# Fitting a minibinder to the methyltransferase tdiE

How does a small protein cover a surface that is partly oily and partly charged? This site on tdiE, a methyltransferase from Hypocreomycetidae, mixes aromatic and aliphatic side chains with acids and bases across helices, strands and loops. Burying the oily groups is favorable, but polar groups stripped of water need new partners.

Target sequence: MAGSFEDYDAFISKAYKALEPEGWFEMQDIVLPYKSDDGTLHADLELAKLGHYFCEASKILGRSVEAPRHYKSMMQKAGFINIVERHFKWPLNEWAKDPYYKEIGAWSFANLDGGLEGLTLALFTRGMKWTKEETMTFCAEVRKHLRDPRIHAYLPVIEFTT

Starting binder, 73 residues: SRERREKLLRKIQKAQEELAEKVGPENLDDFNLNLALGNIIRMRRRGKPVSLYQLVFIDGKTYELHVDFDDDN

Predicted starting complex, target first:
């Protein structure tokens, strides 16, 4: 597959040339695996394993899980200065009490729960050689975890802004 | 604001559906994987709406999901 680094370099360089002095540019990306800060996302839970399997599957598809670590240098190479790095924790369901993060959690839940088979079938059967039956059984357990508000799971996100 | 985020989400979903039709049904699994694992790029040129991009990599080709929207501040 085409290397994602080269495509990002080309895009970032094009974006730099298109921006005007008072413009801004921001790259935001996920940082797998899923985590929790209080141990409620136990490593033996299928939801925890899913996050790690997505990491492994990304490598098999030729997408670097380390690409976010290189975004800052790519932006500097293109000519950007004053790059600010920020980190966010996006809940996977509505377990958070803060209304802003609760809304993010609702979106995260809908996306992952609604698309779980589509995401996992392609990755697990082709990339990790799972059977369809194994994948569906795994997804059923993940869905139980996604519906459990006692599991304070989040998706780490990194952001670079000029 | 919550209302502006919901409007933006609907615009993104429409753009995703349109791009999904372009890449074709045989590529939908890879398309959905790219969306789930992909980055979000935002930029703003002076006096222009905010541009949101996501790069999608399928079968050696790169596609750009692109949405313009009014900023909230």
């Amino acid at each position: 597959m085409a290397g994602s680094f080269e495509d990002y370099d080309a895009f970032i360089s094009k974006a730099y040339k298109a921006l005007e002095p008072e413009g801004w540019f921001e790259m935001q990306d996920i940082v797998l695996p899923y985590k929790s800060d209080d141990g409620t996302l136990h490593a033996d839970l299928e939801l925890a394993k899913l996050g790690h399997y997505f990491c492994e599957a990304s490598k098999i598809l030729g997408r670097s899980v380390e690409a976010p670590r290189h975004y800052k240098s790519m932006m500097q190479k293109a000519g950007f200065i004053n790059i600010v790095e920020r980190h966010f924790k996006w809940p996977l369901n509505e377990w958070a009490k803060d209304p802003y993060y609760k809304e993010i959690g609702a979106w995260s839940f809908a996306n992952l729960d609604g698309g779980l088979e589509g995401l996992t079938l392609a990755l697990f059967t082709r990339g990790m050689k799972w059977t369809k039956e194994e994948t569906m059984t795994f997804c059923a357990e993940v869905r139980k975890h996604l519906r459990d508000p006692r599991i304070h799971a989040y998706l780490p996100v990194i952001e670079f802004t000029t | 604001s919550r209302e502006r985020r919901e409007k933006l989400l609907r615009k993104i979903q429409k753009a995703q559906e349109e791009l999904a039709e372009k890449v074709g049904p045989e590529n939908l699994d890879d398309f959905n994987l790219n969306l789930a694992l992909g980055n979000i790029i935002r930029m703003r040129r002076r006096g222009k709406p905010v541009s949101l991009y996501q790069l999608v990599f399928i079968d050696g080709k790169t596609y750009e999901l692109h949405v313009d929207f009014d900023d909230d501040n």

All structures and effects on binding here are computed, and none is measured. Each variant is built on the best design so far, the baseline, and compared with it. Mutations are always in the binder.

## The first strand and its approach

What is the verdict on asparagine 39 to isoleucine with methionine 43 to tryptophan? Asn39, in a loop, hydrogen-bonds to the target's Tyr8 and lies against its Asp29 and Tyr71. Met43, in the first strand, rests on target Leu19 and Phe25.

Result: Predicted to be detrimental. The model finds no reliable placement for the binder. Either larger side chain might crowd the interface.

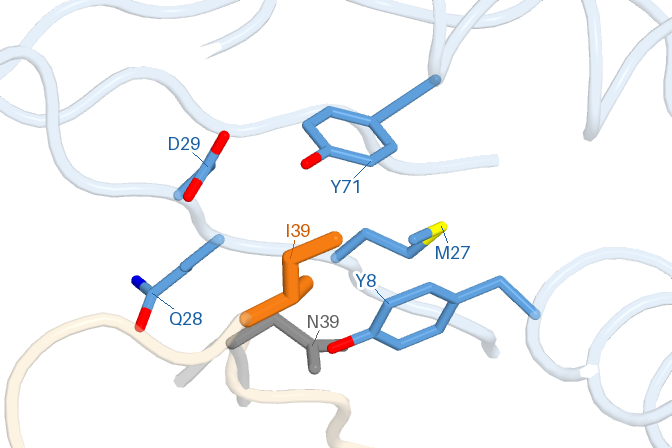
Asparagine 39 to isoleucine near target Tyr8, Asp29 and Tyr71, with the old side chain gray, the new one orange and target residues blue. Each close-up shows one of several predicted models, with close polar atoms joined by dashes; a bond that most other predictions lack is treated as absent in the text.

Is the target predicted to be bound less tightly after leucine 33 to alanine and arginine 44 to phenylalanine? Leu33, in the second helix, contacts target Leu119 and Leu123. Arg44 lies against target Trp24 and pairs with its backbone.

Result: Yes, less tightly, by prediction, and the pose becomes uncertain. Alanine may leave an oily patch uncovered, though the phenylalanine could equally be responsible.

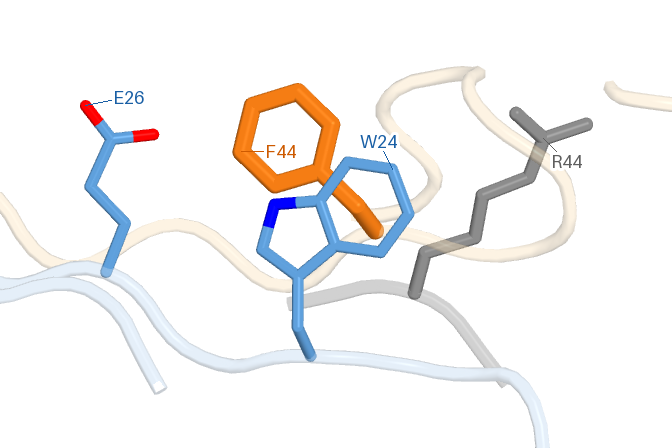
Arginine 44 to phenylalanine, with target Trp24 and Glu26.

Does methionine 43 to leucine with aspartate 59 to asparagine improve on the baseline? Met43 sits against target Leu19 and Phe25, while Asp59, in a loop, only grazes target Met1.

Result: No, it is a predicted step backward, with no dependable complex. Met43 has more contact to lose, making it the likelier cause.

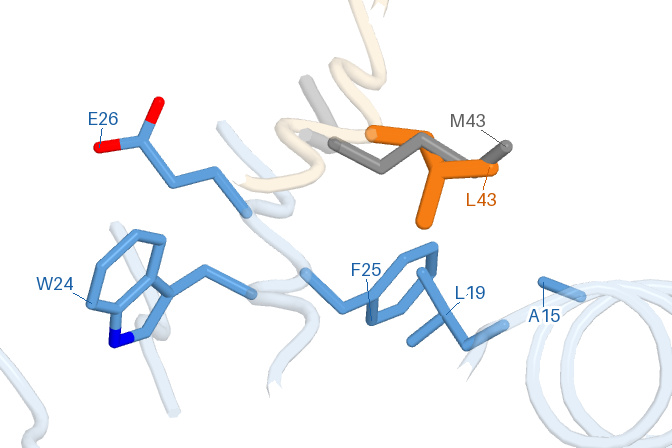
Methionine 43 to leucine among target Ala15, Leu19 and Phe25.

Is asparagine 39 to aspartate expected to make a better binder? Asn39 touches target Tyr8, Asp29 and Tyr71.

Result: No, a far poorer one is predicted, and it fails to dock convincingly. Since the shape hardly changes, charge is the probable cause: the new carboxylate would be partly buried beside the target's acidic Asp29.

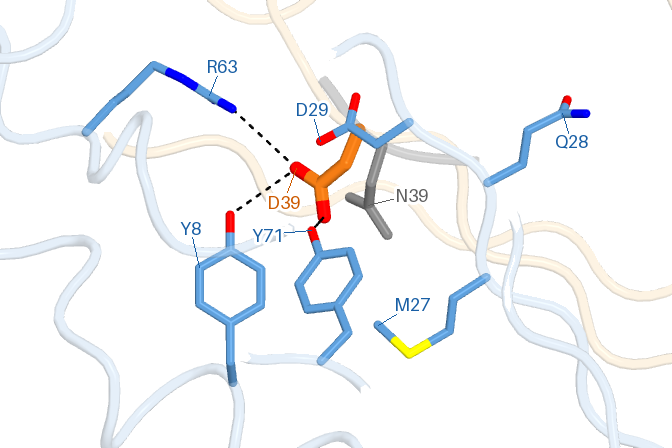
Asparagine 39 to aspartate near target Tyr8, Asp29 and Tyr71.

## The first helix and the first strand

What is the verdict on arginine 5 to tyrosine with glutamate 6 to aspartate? Both residues, in the first helix, skim the target's Trp107, and Arg5 also brushes its Glu103.

Result: Neutral, in the model. Neither replacement keeps a consistent contact, suggesting that these positions contribute little here.

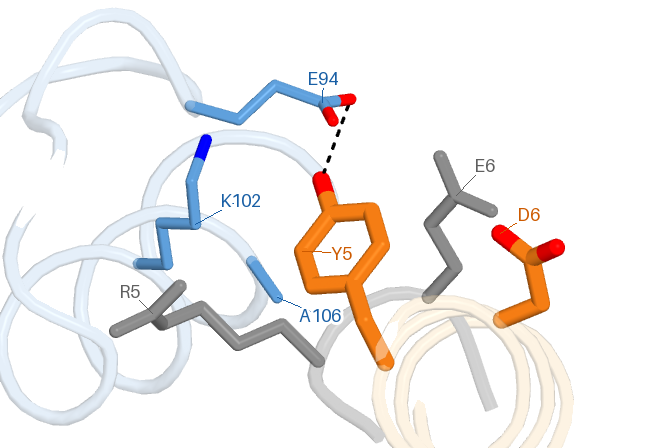
Arginine 5 to tyrosine and glutamate 6 to aspartate, with the old binder laid onto the new pose near target Glu94, Lys102 and Ala106.

Will leucine 9 to valine loosen the modelled binding? Leu9, also in the first helix, leans on target Trp107.

Result: No, predicted binding is about equally tight. The shorter valine loses that contact, while the binder's Asp29 gains a salt bridge to target Arg126. The lost packing may be minor, or may be offset. The baseline keeps leucine.

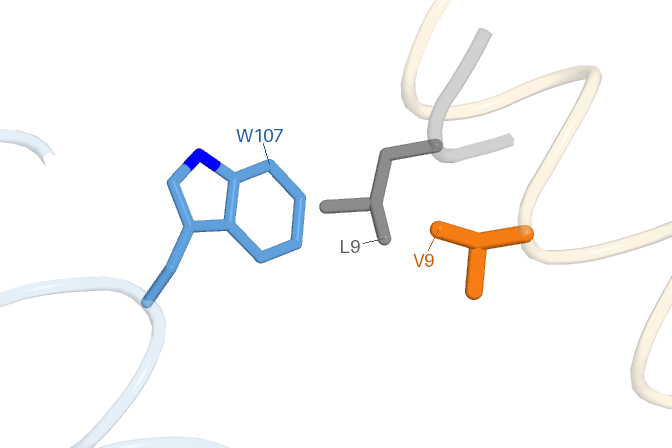
Leucine 9 to valine beside target Trp107.

Is arginine 5 to leucine with isoleucine 41 to proline an improvement? Arg5 is at the fringe, by target Glu103 and Trp107. Ile41, in the first strand, nestles against target Phe11, Phe25 and Met27.

Result: No, the prediction is a step backward, without a trustworthy pose. Proline is the stronger suspect, since it offers less oily surface and can distort a strand whose neighboring residues pair with the target's backbone.

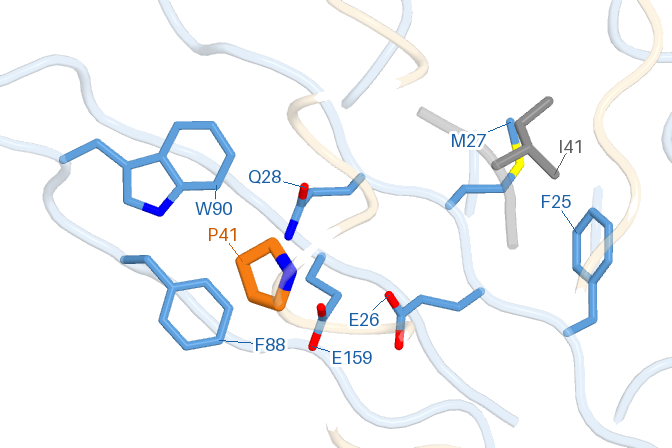
Isoleucine 41 to proline, with the variant laid onto the earlier design's pose near target Phe25, Glu26, Met27 and Gln28.

Does arginine 5 to isoleucine give a better predicted binder? Arg5 makes only glancing contact with target Glu103 and Trp107.

Result: No, the two are predicted to be on par. Isoleucine finds no lasting partner, and the binder's Glu64 loses its salt bridge to target Lys14. Neither that bridge nor the charge at position 5 appears essential.

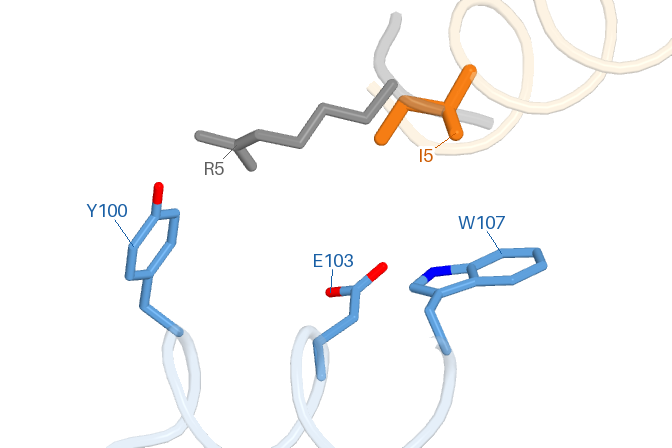
Arginine 5 to isoleucine near target Tyr100, Glu103 and Trp107.

What is the verdict on methionine 43 to leucine alone? Met43 lies against target Leu19 and Phe25.

Result: Detrimental, as modelled, with no settled pose. This mutation could therefore account for the earlier loss alongside aspartate 59 to asparagine. Both side chains are hydrophobic, so the spot probably needs methionine's slim, flexible shape.

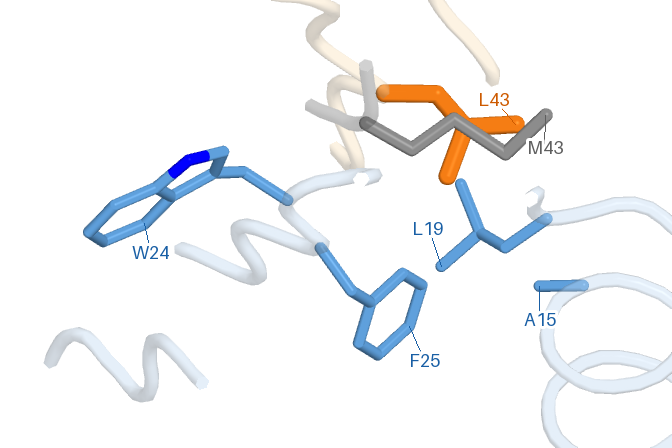
Methionine 43 to leucine, with target Ala15, Leu19, Trp24 and Phe25.

## The sheet and the loop leading into it

Is the target expected to be held less tightly after arginine 44 to lysine and phenylalanine 57 to lysine? Arg44 packs and pairs backbones with target Trp24. Phe57, in the second strand, covers target Ser4, Asp7 and Tyr8.

Result: No, tighter binding is predicted, and this becomes the baseline. Lys44 preserves the Trp24 contacts, while Lys57 still touches Ser4 and forms a salt bridge with Asp7. The binder's Leu37 gains target Phe54 and Ser58, and its Glu64 leaves target Phe11 and Lys14. Giving Asp7 an opposite charge plausibly helps, though neither mutation is tested alone.

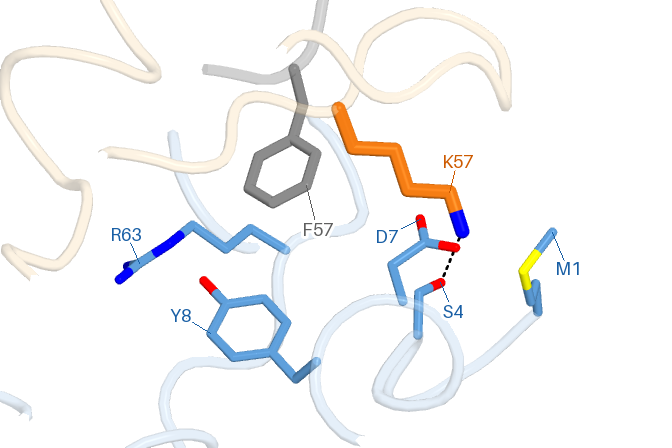
Phenylalanine 57 to lysine near target Ser4, Asp7 and Tyr8.

Does leucine 8 to isoleucine with asparagine 39 to proline improve on the baseline? Leu8, in the first helix, has no regular target contact. Asn39 hydrogen-bonds to target Tyr8 and touches its Asp29 and Tyr71.

Result: Yes, a predicted improvement, and both mutations carry forward. Ile8 reaches target Trp107. Pro39 gives up the hydrogen bond but keeps the packing and adds target Met27. The binder's Ile41 now meets target Tyr8, and its Arg46 makes a backbone hydrogen bond with target Glu20. Compact, uncharged proline may fit well and stiffen the loop, but Ile8 could share the credit.

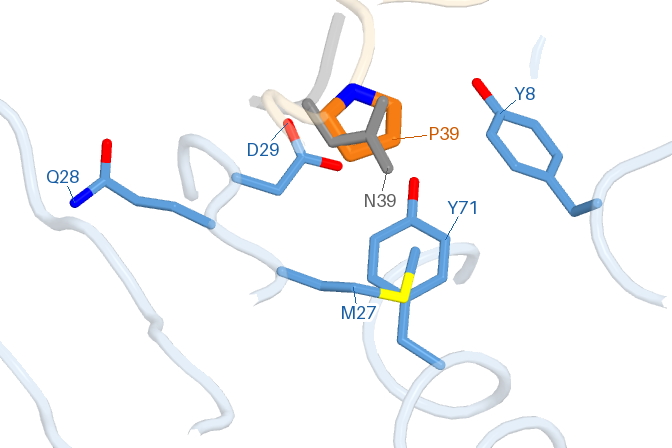
Asparagine 39 to proline among target Tyr8, Met27, Asp29 and Tyr71.

Are arginine 42 to leucine and threonine 62 to valine predicted to make a better binder? Arg42, in the first strand, lies on target Trp24 and engages target Glu26 through both backbone pairing and a salt bridge. Thr62, in the third strand, has no stable contact in this baseline.

Result: No, a much poorer one by prediction, with no credible pose. Leucine cannot answer Glu26's charge, which seems the likelier explanation.

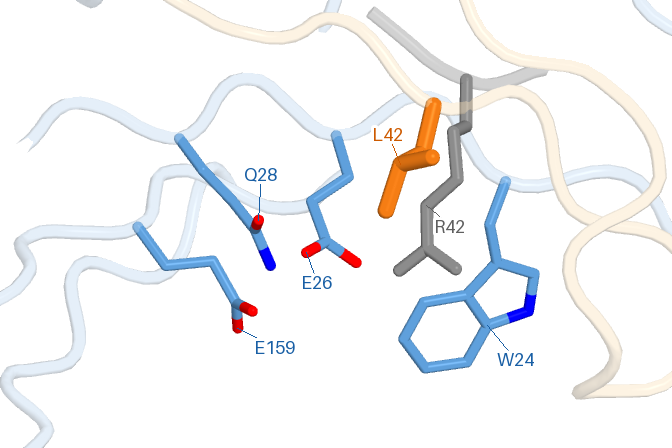
Arginine 42 to leucine near target Trp24, Glu26 and Gln28.

What is the verdict on glycine 38 to glutamate with valine 50 to alanine? Gly38, in the loop, just brushes target Asp29 and Arg63. Val50, in the second strand, rests on target Trp24.

Result: Predicted to be neutral, so neither is kept. Glu38 hydrogen-bonds to target Tyr8 and forms a salt bridge with Arg63, but Ala50 scarcely reaches Trp24. The binder's Leu33 loses target Ala122, and its Arg46 loses the bond to Glu20. Gains and losses may cancel.

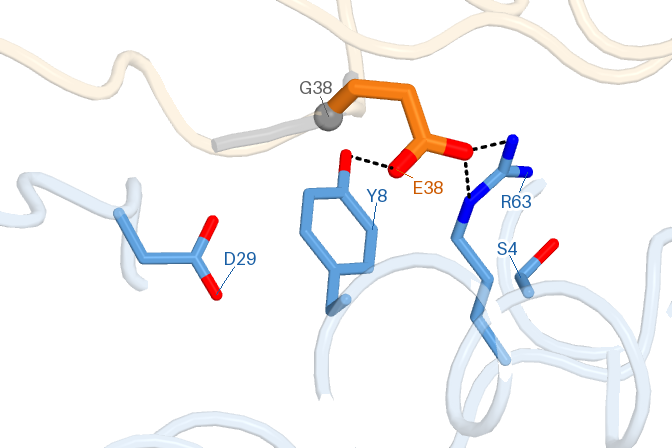
Glycine 38 to glutamate, with target Tyr8, Asp29 and Arg63.

## The third strand, the second helix and the central contacts

Will glutamate 64 to serine with histidine 66 to leucine weaken the computed binding? Both sit in the third strand, where Glu64 grazes target Phe11 and His66 has no consistent partner.

Result: No, modelled binding is about as tight. Neither new residue engages the target steadily, and the binder's Leu33 slips off target Ala122. These two positions appear peripheral.

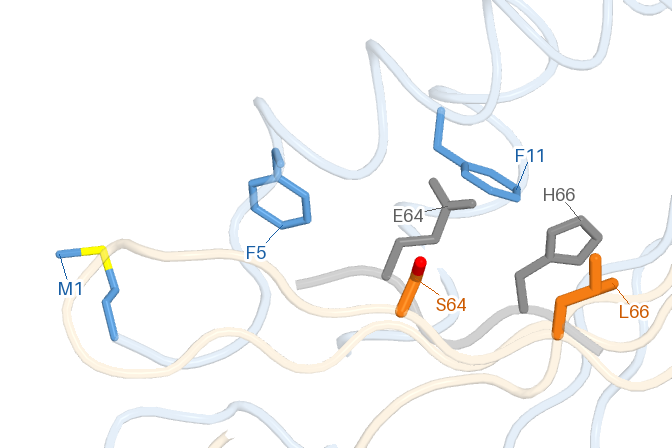
Glutamate 64 to serine and histidine 66 to leucine, with target Met1, Phe5 and Phe11.

Is leucine 33 to valine with proline 39 to tryptophan an improvement? Leu33 contacts target Ala122 and Leu123, and Pro39 fits against target Tyr8, Met27, Asp29 and Tyr71.

Result: No, a large step backward is predicted. Val33 retains only Leu123. Trp39 keeps proline's partners and adds target Phe5, His70 and Met74, while the binder's Ile41 loses Tyr8. The wider contact does not explain the loss. The bulky ring may strain the fit, or shortening Leu33 may be costly.

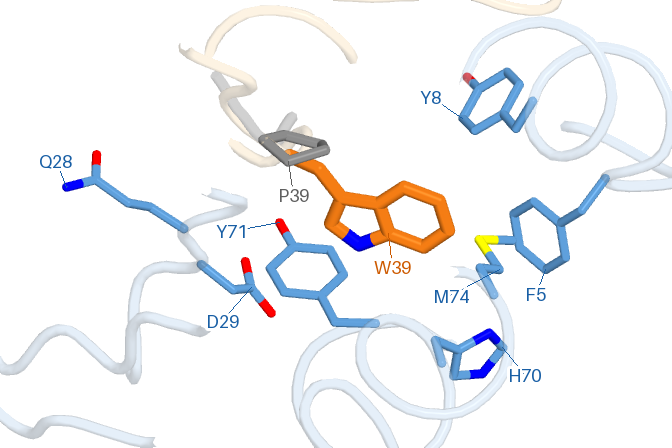
Proline 39 to tryptophan among target Phe5, Tyr8, His70, Tyr71 and Met74.

Is glycine 38 to asparagine expected to yield a better binder? Gly38 is only faintly in touch with target Asp29 and Arg63.

Result: Yes, it is the better binder in the model and becomes the baseline. Asn38 settles against target Tyr8, and the neighboring Pro39 gains a backbone hydrogen bond to that tyrosine. Asparagine tolerates many of the backbone angles that glycine adopts, so it may add contact without upsetting the loop.

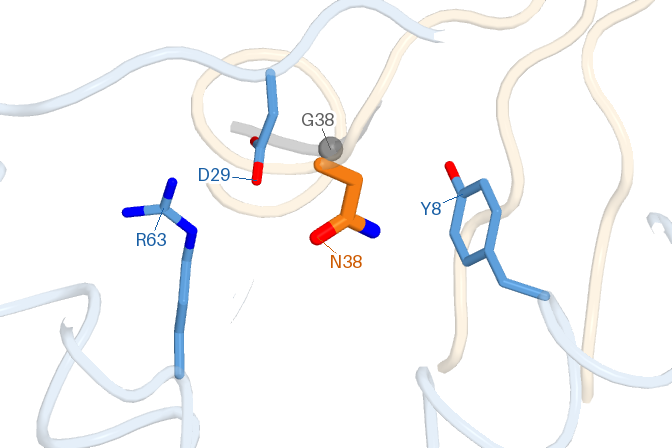
Glycine 38 to asparagine near target Tyr8, Asp29 and Arg63.

What is the verdict on asparagine 32 to isoleucine with asparagine 34 to glutamine? In the second helix, Asn32 skims target Leu119 and Asn34 has no lasting contact.

Result: Neutral by prediction, and the baseline stands. Ile32 meets target Gly118 and Ala122, Gln34 reaches target Met1, and the binder's Ala36 and Leu37 gain target Phe54. Pro39 loses the target's Asp29. Extra packing along this helix apparently brings no net benefit.

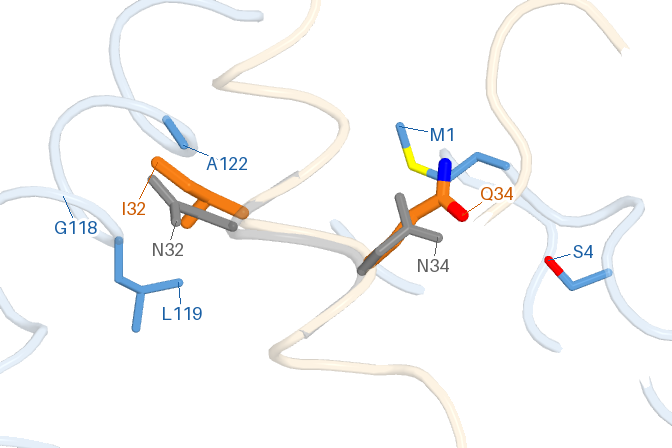
Asparagine 32 to isoleucine and asparagine 34 to glutamine near target Met1, Gly118, Leu119 and Ala122.

Is the target predicted to be bound less tightly after asparagine 38 to tyrosine and arginine 42 to tyrosine? Asn38 lies on target Tyr8. Arg42 contacts target Trp24 and holds Glu26 by backbone and charge.

Result: Yes, far less tightly, the model predicts, and the pose is unresolved. Removing Arg42 again accompanies a large loss, pointing to its salt bridge, although a ring at position 38 might also crowd the loop.

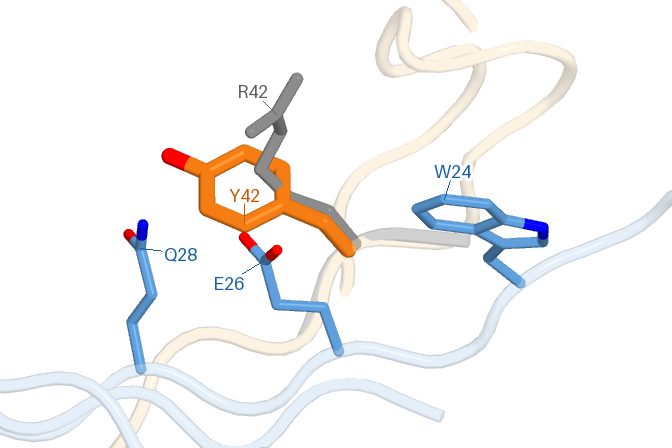
Arginine 42 to tyrosine beside target Trp24, Glu26 and Gln28.

## What the target asks of a binder

The best design overall is the glycine 38 to asparagine variant, which also carries Ile8, Pro39, Lys44 and Lys57. It has a confidently modelled interface and is predicted to bind far better than the starting design.

Final sequence: SRERREKILRKIQKAQEELAEKVGPENLDDFNLNLALNPIIRMKRRGKPVSLYQLVKIDGKTYELHVDFDDDN

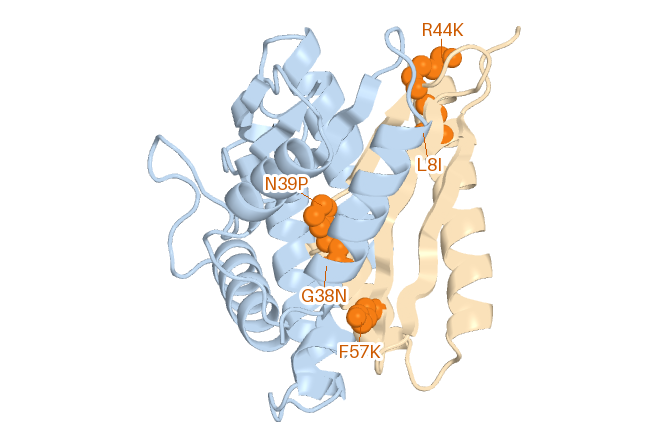
The whole final complex, with the target pale blue, the binder pale orange and side chains that differ from the start as orange spheres.

The predictions favor a binder strand whose residues 40, 42 and 44 pair with the backbone of target Gln28, Glu26 and Trp24. Along it, they favor hydrophobic Ile41 against target Phe11, Phe25 and Met27, flexible Met43 against target Leu19 and Phe25, and positive Arg42 opposite Glu26.

Around the target's Tyr8, they favor modest, uncharged loop residues, Asn38 and Pro39, with Lys57 nearby to meet target Asp7. Leu33 is worth keeping on the target's oily helical patch, and Ile8 adds contact with Trp107. Binder positions 5, 6, 9, 32, 34, 64 and 66 tolerate the replacements tried.

The clearest mutations to avoid are aspartate at 39 and leucine at 43, each predicted to be harmful alone. Proline at 41, tryptophan at 39, a shorter side chain at 33 and an uncharged one at 42 also look unfavorable, though each is tested only alongside another mutation.